Side-chain chemistry at a nanobody interface with a winged helix-turn-helix domain

A helical surface that mixes charged and greasy side chains sets a binder an awkward problem. Covering the hydrocarbon is rewarding, but every charge buried along with it gives up water and needs a polar partner in exchange. The target here, a winged helix-turn-helix DNA-binding domain, presented such a surface to a nanobody (VHH) of 126 residues.

Target sequence: MNRSLIKKLWKLGDKQFIDYALSCARLTLRERETVQYLLFDGLTQEQAAEKMDISTRGLQGLWSCSVEKILLVPGTIPYINSL

Starting nanobody: DVQLVESGGGLVQAGGSLRVSCAASGRTLIIDAMGWFRQAPGKEREFVAAIFRWSGSTYYADSVKGRFTISRDSAKNTVYLQMNSLKPEDTAVYYCAAAVQGIYTEEQLRGNYDYWGQGTQVTVSS

Structure prediction before any mutation:
């Protein structure tokens, strides 16, 4: 469910809201890398983990935390539901 | 800790074109926006252009719209300012700037930058 919400935001949300949500999410450096590779660069989890020199399980954890932080930014879930 | 290095400045005749570059190094993943400012002798530093990291949205000062274009490389660590139809009043030191997390409005892009380069001189002769 959270992965489908992020995908909906990325596909249908306007660029200004996406900038707002990512800027406010306070992602760690590793989480910013994970978002860059998976959401913007289109890499697989295995490819991103290899680039980051971590396990695929470690990457999945970073991705899960990243998604949670993005969705917790005020207004994000109501915005996504209105799309 | 982010370091910014500008390059590409020089002397150009009015009506000409020039491209300046800014390379970011260090902890570049914390950067949410990069921009260009300029300062002519005896004047205050003024905003020129900016680009958001995530969306790639661009913003320009009214004085340069239609003449200047900000862009970036695929890695998002180098930004460029393509300056066309240059005028003597564009003569200034051009500074690269980078903003870290917390930038999300157009207004914040005009004055909320954490890291600055040393500048590159652009001189437009008539």

Residues are numbered sequentially along each chain, not by an antibody convention. All structures and outcomes below were computed, and none was tested by experiment.

In the starting model, the nanobody's CDR1 lay against target Leu29, Arg32 and Glu33. CDR2 reached from target Lys15 and Asp19 across to Val35 and Phe40, and CDR3 met target Tyr20, Ser23 and Cys24. Each mutant was made from, and compared with, the parent sequence, meaning the best design up to that point.

1. Ser55→Gln changed a CDR2 residue that rested against target Lys15 and hydrogen-bonded to target Asp19 through both backbone and side chain. With this mutation, the predicted complex was tighter, and the mutant became the parent sequence. Gln55 gave up the side-chain hydrogen bond but kept the backbone bond and the Lys15 contact, and it also reached target Trp10 and Ile18. CDR1 gained contacts too. Covering more nonpolar surface may have outweighed the serine's hydroxyl.

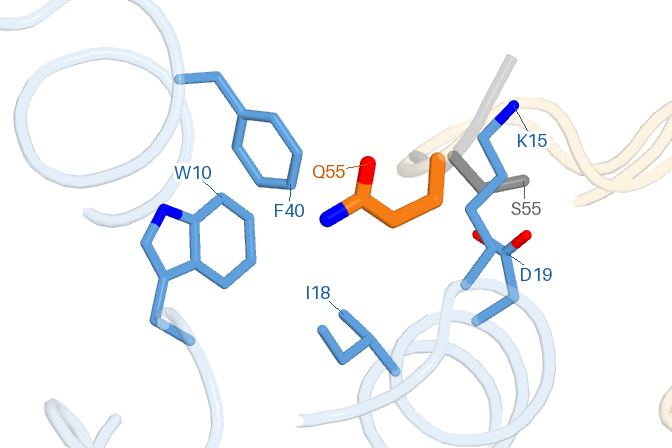
Ser55→Gln near target Trp10, Lys15, Ile18 and Asp19, with the old side chain in gray, the new one in orange and target residues in blue. Throughout, dashed lines are the polar contacts of just the one model drawn; the text follows the consensus of the predictions, so the two can differ.

2. Trp54→Val replaced a CDR2 ring that lay against target Leu22, Arg32, Val35, Gln36 and Phe40, while its backbone bonded to Asp19. Carrying valine, the nanobody was predicted to be a far weaker binder than the parent sequence. It could no longer be placed reliably on the target. Valine is hydrophobic too, but it was probably much too short to fill the space that the indole had occupied.

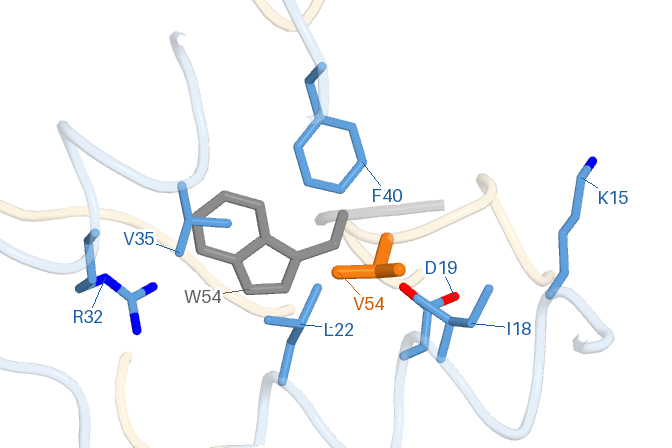
Trp54→Val, overlaid on the parent's pose, with target Leu22, Arg32, Val35 and Phe40.

3. Ser57→Ile altered a CDR2 serine that hydrogen-bonded to the backbone of target Lys15 and Gln16, leaned on Gln16, and held Asp19 through both backbone and side chain. Predicted binding deteriorated sharply, and no dependable binding geometry emerged. Isoleucine has no hydroxyl, so it likely put hydrocarbon where the target needed a polar partner.

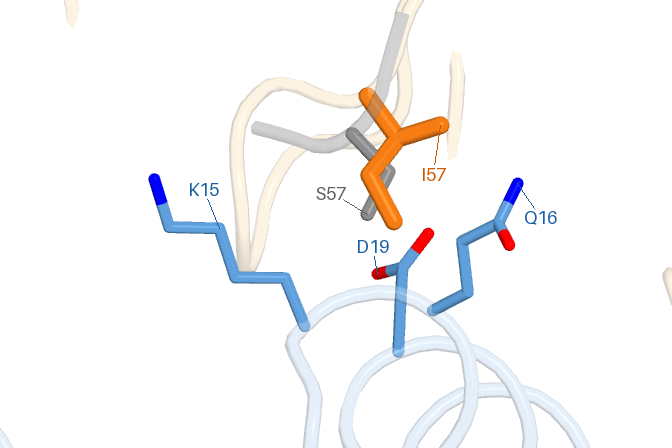
Ser57→Ile beside target Lys15, Gln16 and Asp19.

4. The mutation Gln55→Asp was made where glutamine touched target Trp10, Lys15, Ile18 and Asp19. The computed outcome was a steep decline, with the binder's position left uncertain. Although Lys15 offered a positive charge nearby, the new carboxylate would also have sat near Asp19 and the nonpolar Ile18. Repulsion and the cost of shedding water were plausible causes.

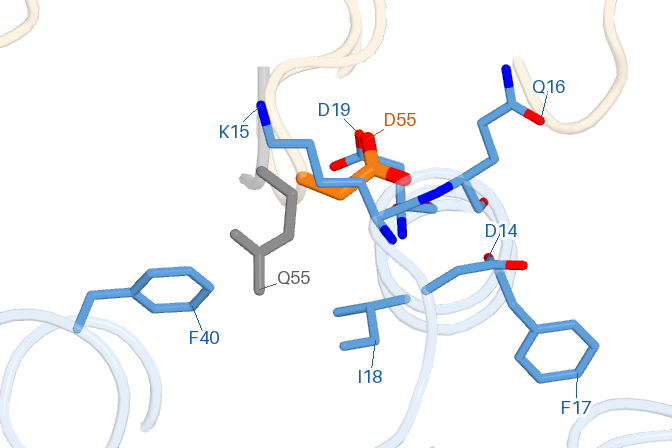
Gln55→Asp, overlaid on the parent's pose, with target Lys15, Ile18 and Asp19.

5. Ile30→Glu put a charge at a CDR1 position that only grazed target Arg32. The modelled complex was much weaker and had no well-defined arrangement. So light a contact did not explain so large a loss. The isoleucine may have supported the loop, whose neighbouring residues 29 and 31 made backbone hydrogen bonds to Arg32.

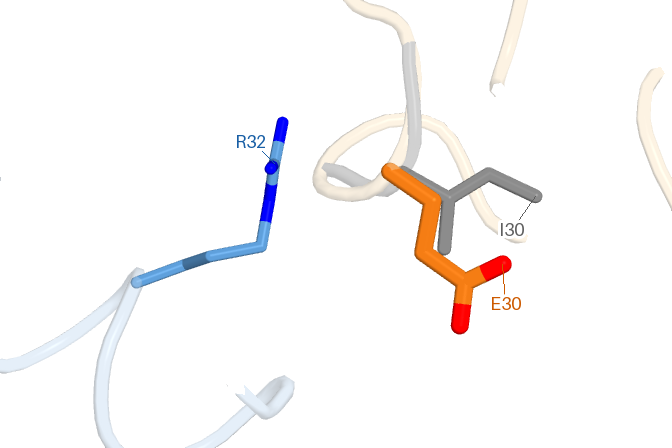
Ile30→Glu, overlaid on the parent's pose, with target Arg32.

6. Asp32→Ser removed a CDR1 carboxylate that formed a salt bridge with target Arg32 and touched target Ser23. This mutant was expected to bind far more weakly than the parent sequence, and its placement was unreliable. A neutral serine could not replace the ion pair. The binder's own Arg53 also lay close to target Arg32, so the aspartate may have been offsetting repulsion between the two.

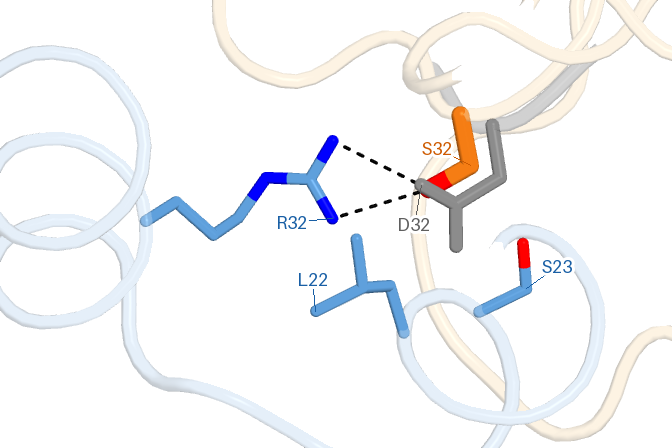
Asp32→Ser with target Leu22, Ser23 and Arg32.

7. Tyr59→Leu exchanged a CDR2 aromatic residue that just brushed target Gln16. Computed binding fell greatly, and the model settled on no trustworthy complex. The tyrosine's marginal contact offered little explanation; leucine may simply have fitted poorly within the nanobody at this position.

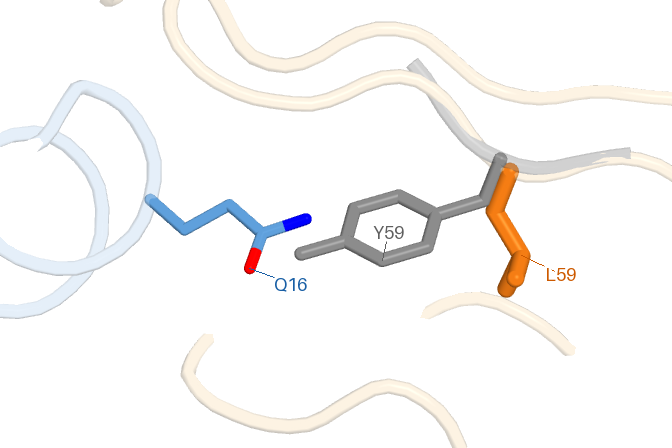
Tyr59→Leu, overlaid on the parent's pose, with target Gln16.

8. Ser57→Lys placed a long, positive side chain where serine bonded to target Asp19 and the backbone of Lys15 and Gln16. The result was a large drop in predicted binding, without a credible docked structure. Lysine can pair with aspartate, but its amine sits at the end of a long chain and probably overshot partners that serine met at close range.

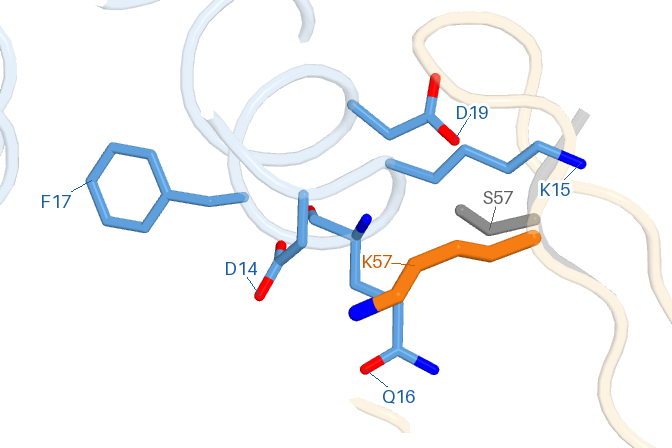
Ser57→Lys, overlaid on the parent's pose, with target Lys15, Gln16 and Asp19.

9. Gln101→Asp changed a CDR3 residue that rested on Arg26, in a loop of the target. With aspartate introduced, the predicted complex was far weaker, and its geometry was in doubt. The contacts did not account for this, since an acid near arginine might seem attractive. The shorter side chain may have missed its partner or disturbed CDR3.

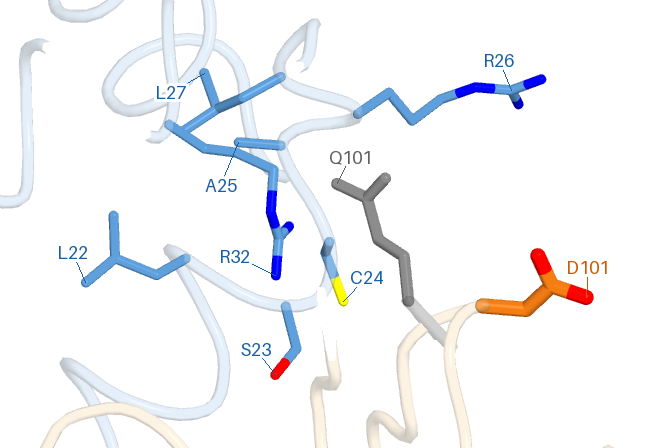
Gln101→Asp, overlaid on the parent's pose, with target Ser23, Cys24, Arg26 and Leu27.

10. Ser57→His set a ring in place of the hydroxyl that lay among target Lys15, Gln16 and Asp19. Bearing histidine, the nanobody was a much poorer binder in the prediction, and no convincing orientation was found. Imidazole can donate and accept hydrogen bonds, but it was likely too bulky to make them so close to the target helix.

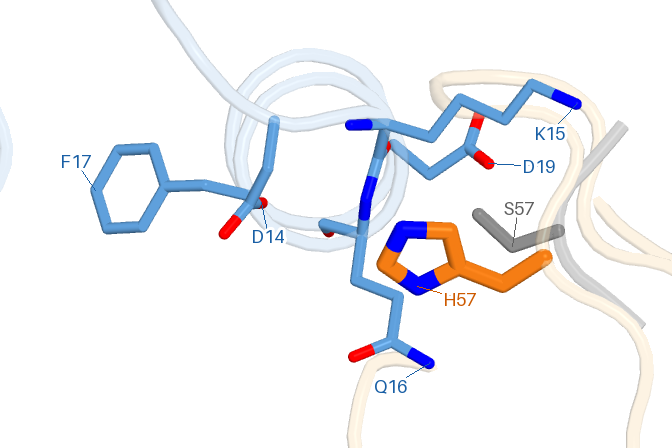
Ser57→His, overlaid on the parent's pose, with target Lys15, Gln16 and Asp19.

11. Gly56→Arg added a side chain at a CDR2 position in only slight contact with target Asp19. Expected binding worsened severely, and the complex could not be modelled with confidence. Glycine permits backbone angles that other residues resist, so arginine may have distorted the turn that presented residues 54, 55 and 57 to Asp19.

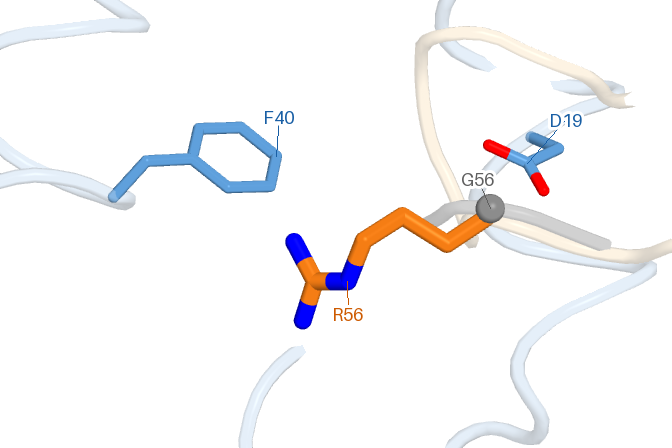
Gly56→Arg, overlaid on the parent's pose, with target Asp19 and Phe40.

12. The mutation Tyr104→Ser trimmed a CDR3 ring that lay against target Cys24. The predicted outcome was an improvement, and this mutant, which retained Gln55, became the parent sequence. Ser104 touched target Tyr20 instead, while binder Gln101 lost its contact with Arg26. These shifts did not clearly explain the gain, though removing bulk may have let the other loops seat better.

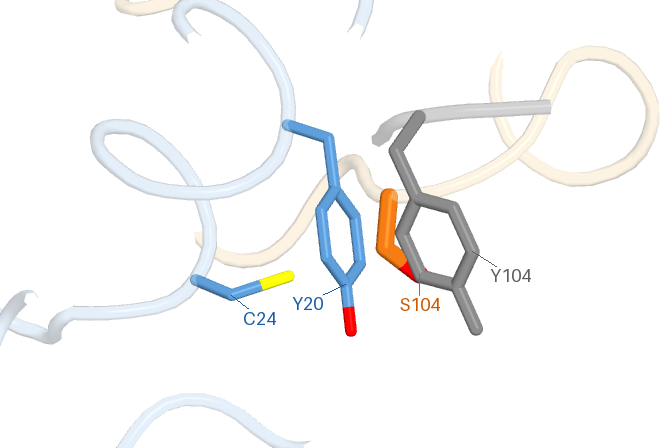
Tyr104→Ser with target Tyr20 and Cys24.

13. Ile103→Phe enlarged a CDR3 residue that skimmed target Ser23. With phenylalanine in place, the modelled complex was about as tight as before, and the parent sequence was kept. The ring made only glancing contact with Ser23 and Cys24, and binder Gln101 returned to Arg26. It apparently found too little surface to bury.

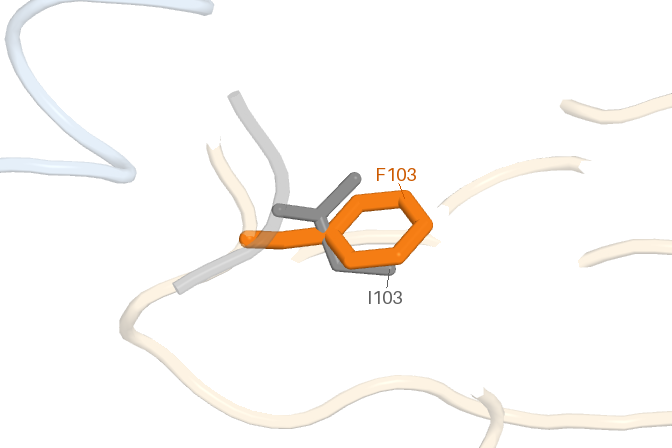
Close-up of Ile103→Phe, with no target residue near enough to be drawn.

14. Ser57→Gln substituted a neutral amide for the hydroxyl that bonded to target Asp19 and the backbone of Lys15 and Gln16. This mutant was predicted to bind far less well than the parent sequence, and where it would sit was unclear. Polarity alone was apparently insufficient: the hydrogen-bonding group seemed to need the short reach of serine.

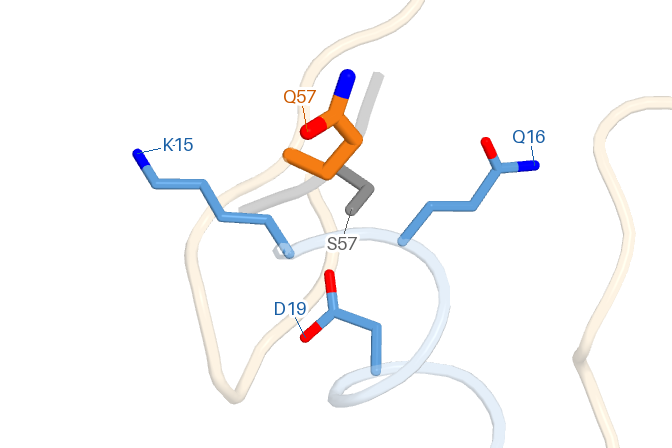
Ser57→Gln beside target Lys15, Gln16 and Asp19.

15. Gln55→Ala shortened a side chain that now touched target Lys15, Ile18 and Asp19, though no longer Trp10. Predicted binding improved, and the mutant, still carrying Ser104, became the parent sequence. Ala55 kept the Lys15 and Ile18 contacts and the backbone bond to Asp19, and binder Ser57 now also pressed against Lys15. A methyl group apparently supplied the useful nonpolar contact without a flexible amide to accommodate, which suggested that glutamine's length had not been essential.

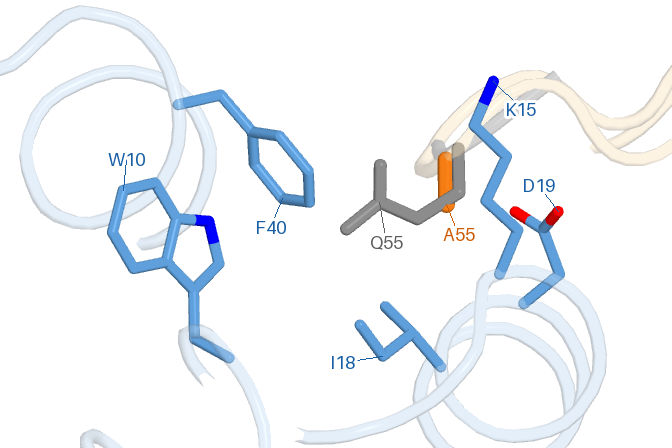
Gln55→Ala with target Trp10, Lys15, Ile18 and Asp19.

16. Ser57→Ile was made again, now beside Ala55, where the serine lay against target Lys15 and Gln16 and bonded to Asp19 through backbone and side chain. The computed outcome was a large decline. This time the contacts could be read: Ile57 kept the packing and the backbone bond but lost the side-chain bond to Asp19. Binder Gly56 also lost its backbone bond to Asp19, and Trp54 its contact with Gln36. Replacing the small hydroxyl with a branched hydrocarbon seemed to unsettle the surrounding loop.

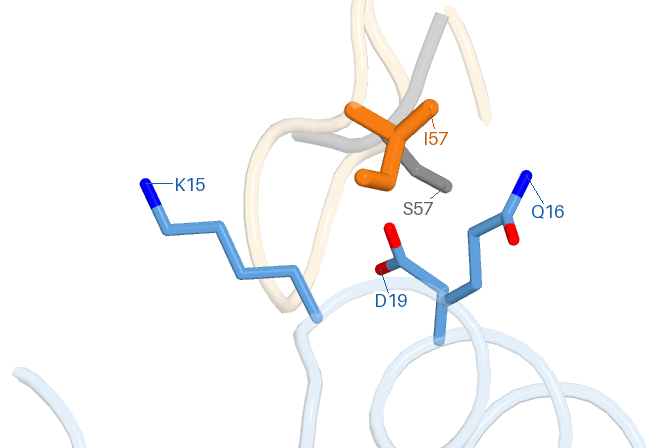
Ser57→Ile beside target Lys15, Gln16 and Asp19.

17. Tyr59→Ile replaced the CDR2 ring that lightly touched target Gln16. The predicted complex was essentially no different, and the parent sequence was retained. Ile59 made no lasting contact with the target, while binder Gln101 touched Arg26. The ring was thus apparently dispensable here. Leucine's much poorer showing remained unexplained; isoleucine suits a β-strand better, but the two were also tried in different parent sequences.

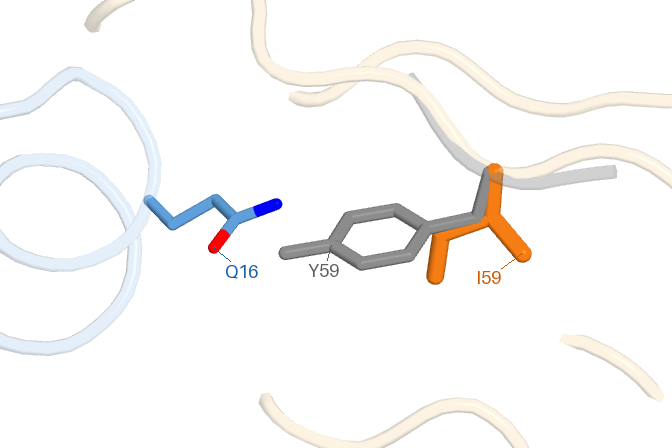
Tyr59→Ile with target Gln16.

The best design overall was mutant 15, which differed from the start by Ser55→Ala + Tyr104→Ser. It was predicted to bind far better than the starting nanobody, although its modelled interface was only moderately certain.

Final nanobody: DVQLVESGGGLVQAGGSLRVSCAASGRTLIIDAMGWFRQAPGKEREFVAAIFRWAGSTYYADSVKGRFTISRDSAKNTVYLQMNSLKPEDTAVYYCAAAVQGISTEEQLRGNYDYWGQGTQVTVSS

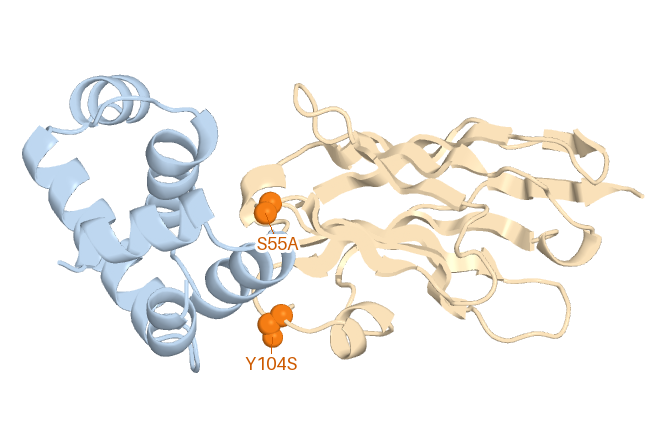
The whole final complex, with the target in pale blue, the binder in pale orange and the side chains that differ from the start as orange spheres.

The predictions favored a binder organised around target Asp19, Arg32 and the hydrophobic patch between them. Asp19 took backbone hydrogen bonds from binder residues 54 to 57 and a side-chain bond from Ser57, with Phe52 packed alongside. That arrangement favored a small, uncharged residue at 55, best of all alanine, with glycine at 56 and serine at 57. The patch of target Leu22, Val35 and Phe40 called for a large side chain such as Trp54. Target Arg32 was served by an acid at binder position 32 and by the backbone of Leu29 and Ile31. In CDR3, serine was preferred to tyrosine at 104, and extra bulk at 103 brought nothing.

The predictions disfavored shrinking Trp54, removing the charge of binder Asp32, or putting a larger side chain at 57, whether greasy, polar or charged. They also disfavored an acid at 30, 55 or 101 and arginine at 56, each of which fared badly despite an opposite charge nearby on the target. Nor was a light contact a guarantee that a position could be changed freely, as Ile30→Glu and Tyr59→Leu showed.